# Designing a minibinder against a phage ABA sandwich domain

A tryptophan on a β-strand is the most distinctive residue of this binding site, which belongs to a phage ABA sandwich domain-containing protein from Bacillaceae.

Target sequence: MKVKETINSLIAGIDGFSGISYKVHVDFYRNTFTVFEWGNKDNVTPFTPMERKRIGSMEEFKSEIYSLNIWEWERSYRKEEGIILDGMFWSIKLNTKGKIYESEGIECFPREWERFCQAVENLTGIPFR

Starting minibinder, 63 residues: PIILKASVYDFDNPGKESEEETLRRARDLLEEFGISPKDITLLASEGNVHVFEASEETVRPLR

A model of the two together, with the target as the first chain:
Amino acid sequence: MKVKETINSLIAGIDGFSGISYKVHVDFYRNTFTVFEWGNKDNVTPFTPMERKRIGSMEEFKSEIYSLNIWEWERSYRKEEGIILDGMFWSIKLNTKGKIYESEGIECFPREWERFCQAVENLTGIPFR
Amino acid sequence: PIILKASVYDFDNPGKESEEETLRRARDLLEEFGISPKDITLLASEGNVHVFEASEETVRPLR
């Protein structure tokens, strides 16, 4: 893991092709998370309390976040503009002690995107994709 | 209607999440996305996960 500035918070969002949207806010200072999954009733099956993954570890999440080098991600991932097949929008905002790092994209992703999404799901127990 | 699944967790105070606090955070987050539901009704909950149904009074596209 590379040593970086203290990370304070992370906000990320997905507006998915399936009509399901996700938002996560991880506050590293307060040691909390908030995650939402929402959409129209036709797209989001009502939650049943018995069938979800367990909540993970903030320390493991933090370690994975440092390894993803999000501060090196490009601001915008849209090089393949013109694919109009109901693309997935995503965004991420990493707030560190010294700077805010923001990235977003449409159907174009950093190489580490799937690892990031898996890290969020491992932390929260709720799908993020 | 919108179905909203919310999960709020405090690693320093596990098990202290309240329905009212979760609902307030849910409204705040929806407003950040430009969604202003008229009514929000709890459908189910277990632990830190709450499932709400929100009536659409005004819904804006995600940004």

All structures and changes in binding described here come from computational prediction, and none from lab measurement.

The tryptophan is target W38. The binder's first strand runs alongside it, with I3, K5, S7 and Y9 forming backbone hydrogen bonds to target G39, E37, V35 and F33. Binder I2 and L4 rest against W38, while binder F11 reaches a hydrophobic patch made of target F33, I55, M58 and L123. Each candidate makes one swap in the binder and is compared with the best design so far.

## K5→H

In this binder, K5→H is predicted to improve binding. On the first strand, histidine keeps the lysine's hydrogen bonds to the backbone of target E37 and T45 but gives up packing against V44. Elsewhere, binder L29 and L43 gain contact with target W38 and P46, while binder F33 and I35 lose target K23 and W38. This mixed exchange offers no clear cause for the gain. H5 is carried forward.

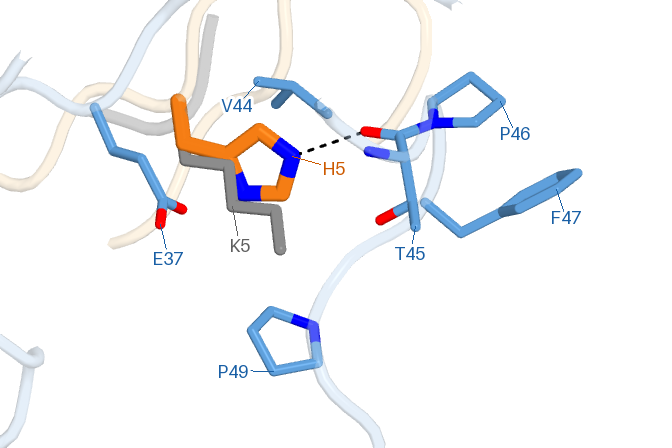
K5→H near target E37, V44 and T45, with the old side chain gray, the new one orange and target residues blue. Only one of the repeated predictions is pictured each time, with dashes for its possible hydrogen bonds; the description keeps to bonds found in a majority of the models.

## D12→N

The D12→N candidate's estimated affinity is close to that of the best design so far. Both versions of this loop residue touch and hydrogen-bond to target N31, and asparagine adds a bond to the backbone of target R30. The negative charge seems dispensable, and the added bond brings no evident benefit. D12 stays.

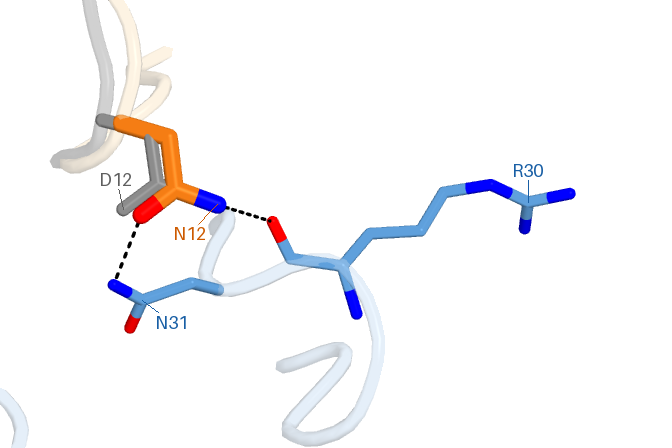
D12→N beside target R30 and N31.

## I3→W

The computed verdict on I3→W is that it is detrimental. Isoleucine on the first strand fits against target K41, V44 and P46. Tryptophan keeps the backbone bond to target G39 but loses V44, and binder L43 comes away from P46. The large, flat ring probably fits this spot less well than a compact branched chain, so I3 stays.

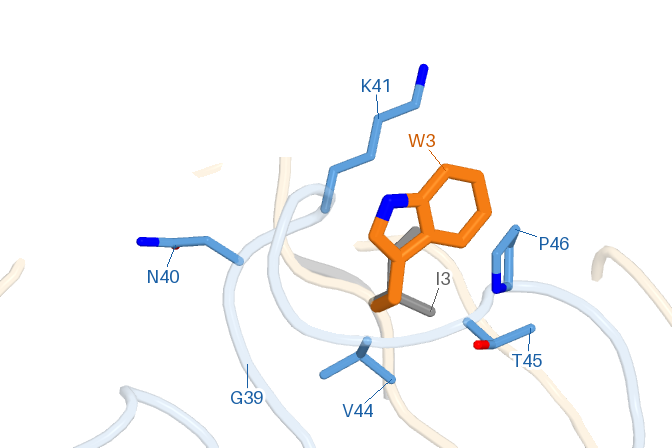
I3→W among target G39, K41, V44 and P46.

## L29→Y

With L29→Y, the candidate is expected to bind about as well as the best design so far. From the first helix, either side chain lies against target K23, F36 and W38, and tyrosine adds a hydrogen bond to W38. Binder A26 and I35 also pick up contacts with those aromatics. There appears to be room for a ring but no reward for it, and L29 is kept.

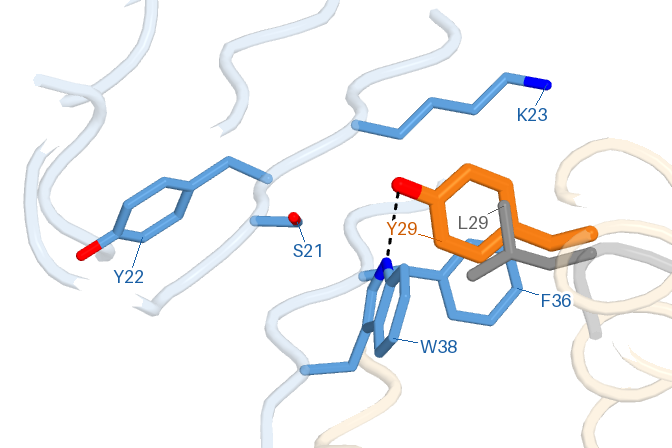
L29→Y facing target K23, F36 and W38.

## D10→N

For D10→N, predicted binding moves neither up nor down. Asparagine sits against target T32 just as aspartate does, suggesting that the end of the first strand does not need a charge. The swap is not adopted.

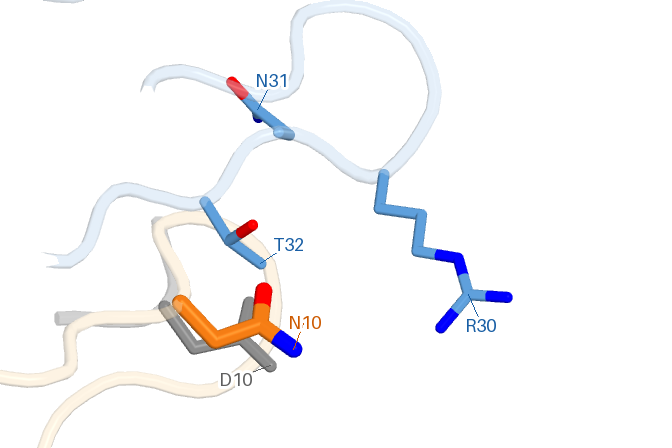
D10→N next to target R30, N31 and T32.

## E56→Y

Within the binder's second helix, E56→Y leaves modelled affinity essentially unaltered. Glutamate only grazes target N40, and tyrosine finds no consistent partner. The position is probably too peripheral to matter much, and E56 remains.

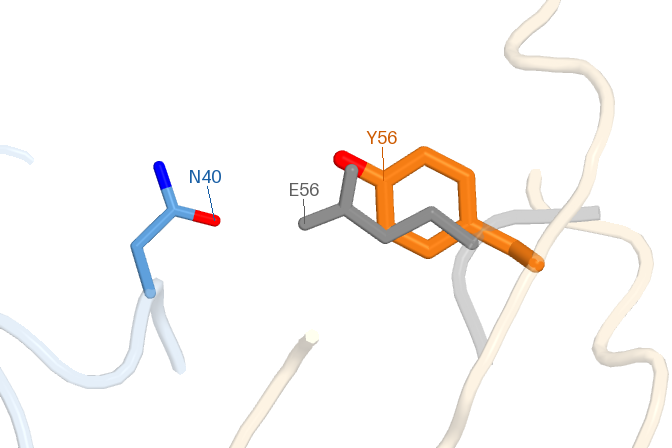
E56→Y with target N40.

## R25→M

Introducing R25→M has no appreciable effect on predicted binding. Arginine on the first helix hydrogen-bonds to target T34, whereas methionine merely brushes T34 and F36. That bond seems to contribute little, as is common when water can satisfy the same polar groups. R25 stays.

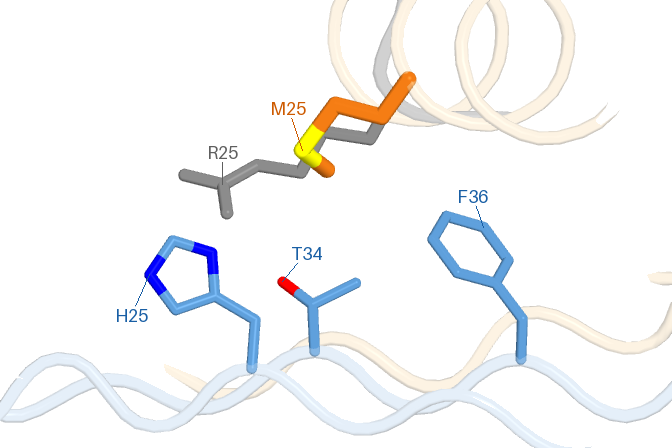
R25→M near target H25, T34 and F36.

## D10→Q

Affinity for D10→Q is estimated to be far lower than for the best design so far. Aspartate rests on target T32, but with glutamine the binder cannot be placed reliably, so there are no new contacts to interpret. Since asparagine is tolerated here, extra length is a likelier culprit than lost charge, though that is a tentative reading. The swap is dropped.

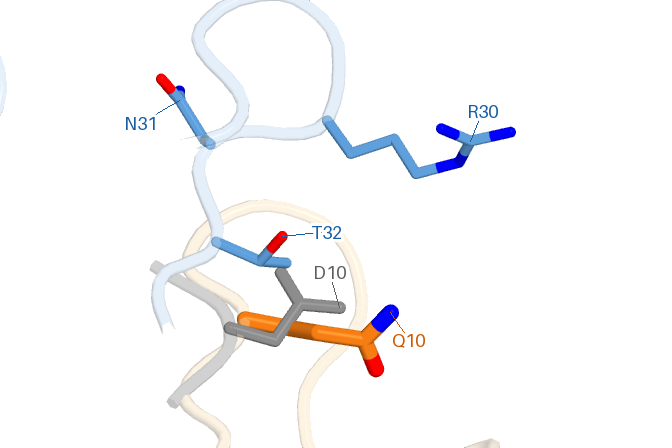
D10→Q with target R30, N31 and T32.

## E46→K

The prediction for E46→K comes back unfavorable. Glutamate on the second strand touches and hydrogen-bonds to target T48, while lysine makes only glancing contact with target R52. Binder I3 also loses target P46, and binder H5 and R25 lose their bonds to target T45 and T34. Giving up T48 and bringing a positive charge near an arginine could both contribute. E46 is retained.

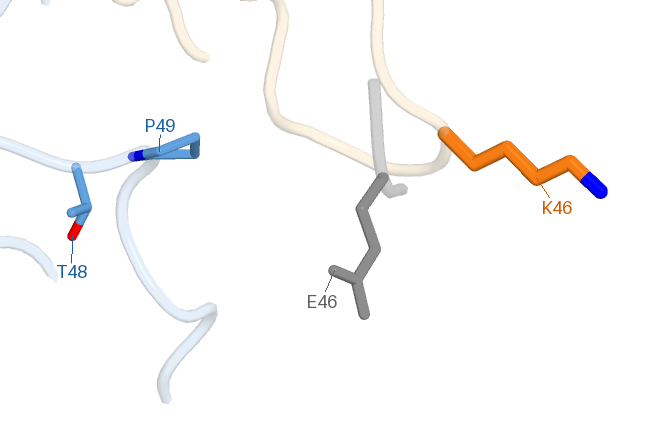
E46→K beside target T48 and P49.

## L4→K

Given L4→K, the candidate is expected to fall far short of the best design so far. Leucine on the first strand lies against target F36 and W38, whereas lysine hardly reaches E37 and W38. The binder shifts, making some new contacts elsewhere but pulling its P1 away from target K41 and its I3 away from target V44. The likely problem is that a charged group is costly to bury against this aromatic surface, which leucine covers readily. L4 stays.

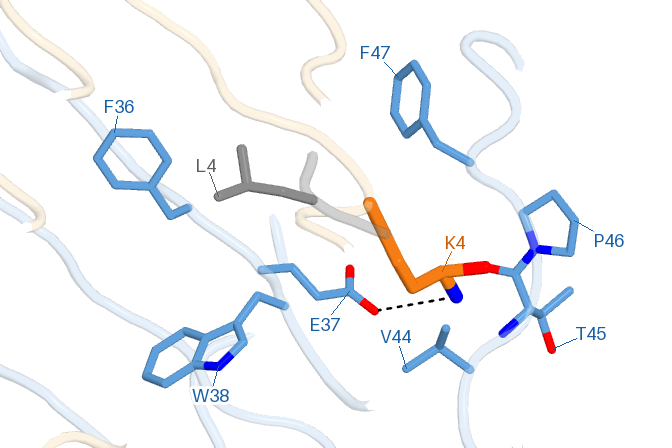
L4→K near target F36, E37 and W38.

## P1→Q

For P1→Q, the direction of predicted binding is downward. The binder's first residue keeps its backbone hydrogen bond with target K41, but glutamine does not pack against that lysine as proline does. Other contacts rearrange too, with binder I3 losing target P46 and binder L29 trading target W38 for T34. Proline's rigid ring may help seat the start of the strand, and it is kept.

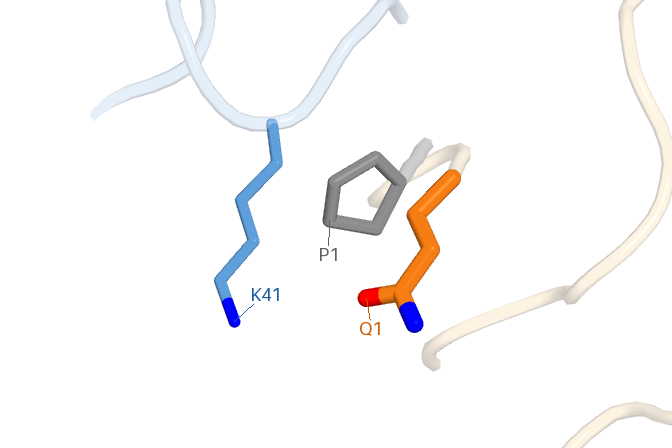
P1→Q next to target K41.

## Y9→I

Within the first strand, Y9→I makes no real difference to computed affinity. Isoleucine preserves both the backbone bond with target F33 and the packing against F33 and I55. Hydrophobic bulk appears sufficient here, without a ring or hydroxyl. Y9 remains.

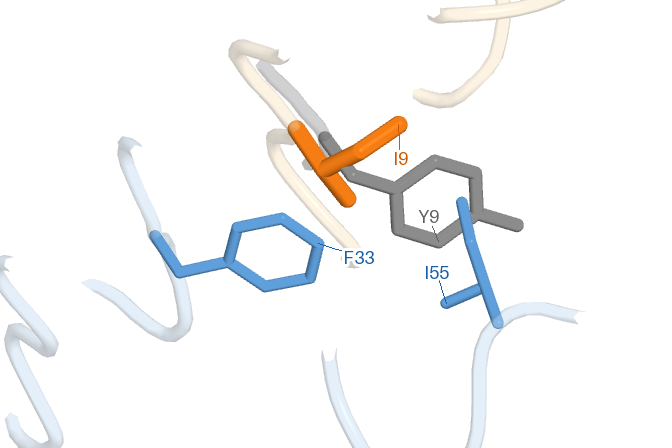
Y9→I against target F33 and I55.

## V51→L

When placed in this binder, V51→L is predicted to impair binding. Valine on the third strand touches target P46 and T48, but leucine, although larger, holds no lasting contact. Binder I3, H5 and L43 also lose contacts with target V44, T45 and P46, respectively. Valine's β-branched shape, which suits strands, may help hold the sheet against this target loop. V51 stays.

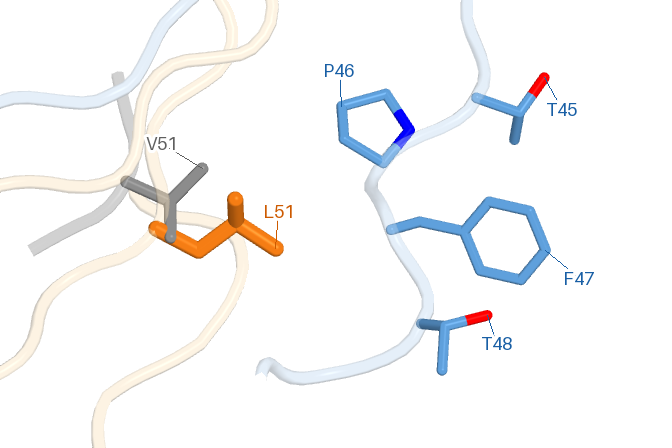
V51→L by target T45, P46, F47 and T48.

## V49→D

The estimated affinity of V49→D is about level with the best design so far. Valine on the third strand leans on target R52. Aspartate forms a salt bridge with it and also touches target P49. Meanwhile, binder H5 gains target I126 but loses its bond to T45, and binder V51 loses target P46. Those losses, or the cost of stripping water from the charges, may cancel the gain. V49 is kept.

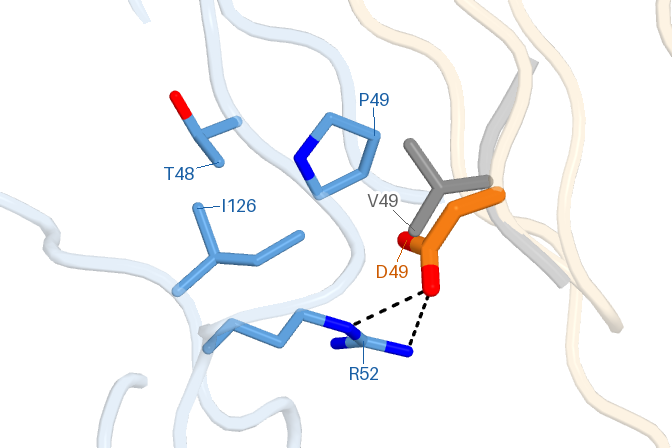
V49→D near target P49, R52 and I126.

## N48→H

The computed verdict on N48→H is that it is beneficial. Like asparagine, histidine in this binder loop rests against target I55, and it adds a hydrogen bond to the backbone of target T124. Neighboring binder V49 gains contact with target I126. The ring plausibly reaches a polar partner that the shorter amide misses while still providing a packing surface. H48 is carried forward alongside H5.

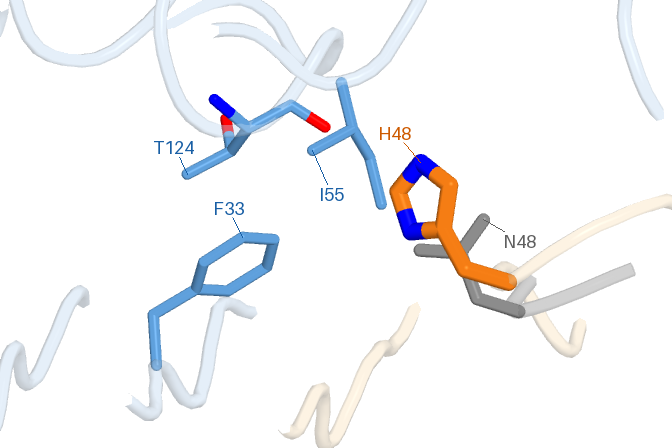
N48→H among target F33, I55 and T124.

## H5→K

With H5→K, the candidate is expected to surpass the best design so far in binding. In the design carrying H48, binder H5 touches target P49 and hydrogen-bonds to target R52. Lysine gives these up, recovers packing against target V44 and keeps the bonds to the E37 and T45 backbone. Binder I2 gains target N40 and binder L29 gains target H25 and T34, while binder P1 and V8 lose target K41 and T34.

This reverses a swap that looks favorable in the starting design, and the contacts do not explain why both directions come out ahead. The preference may depend on binder position 48, or it may reflect variation between predictions. K5 is carried forward.

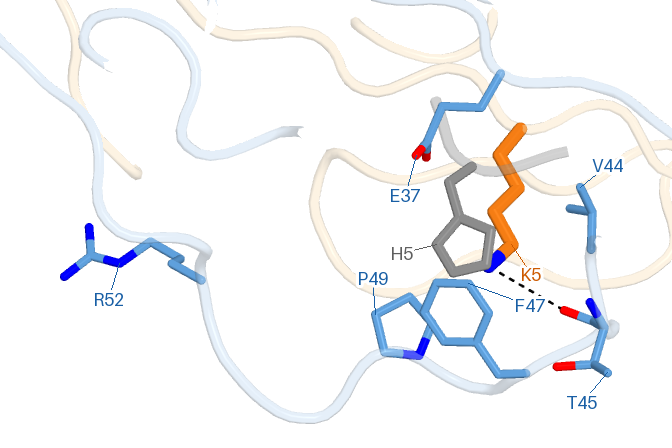
H5→K near target E37, V44, T45, P49 and R52.

## What this target wants from a binder

The best design overall: PIILKASVYDFDNPGKESEEETLRRARDLLEEFGISPKDITLLASEGHVHVFEASEETVRPLR

It differs from the start only by N48→H, yet its predicted binding is far better, and its interface is modelled with confidence.

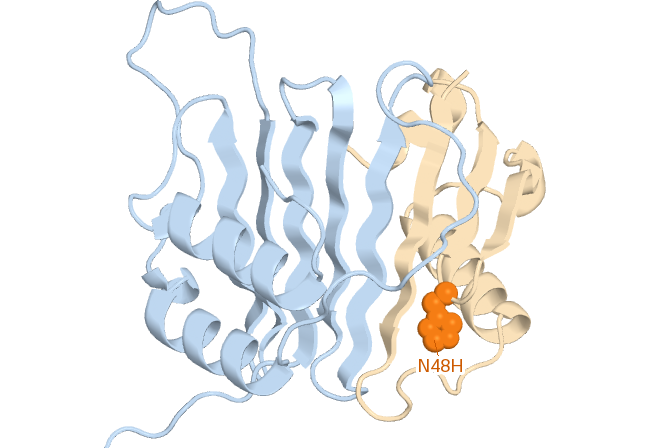
The whole final complex, with the target pale blue, the binder pale orange and the N48→H side chain as orange spheres.

The predictions favor a binder strand that pairs its backbone with the target from F33 to G39, supported by hydrophobic side chains. Binder I2, L4, A6, L29, L30, F33, V59 and L62 cover target F36 and W38. Binder Y9 and F11 occupy the patch around target F33 and I55, and isoleucine serves about equally at position 9. Histidine is favored at binder position 48, where it can reach the backbone of target T124, although that bond is not among the final model's main contacts. Position 5 shows no consistent preference between lysine and histidine.

The predictions also favor keeping the binder's proline at 1, β-branched residues at 3 and 51, a short side chain at 10 and glutamate at 46. Added polar bonds at 12, 29 and 49 bring no predicted gain. The swaps to avoid most are L4→K, which puts a charge against the target's aromatic pair, and D10→Q, which lengthens the side chain beside target T32.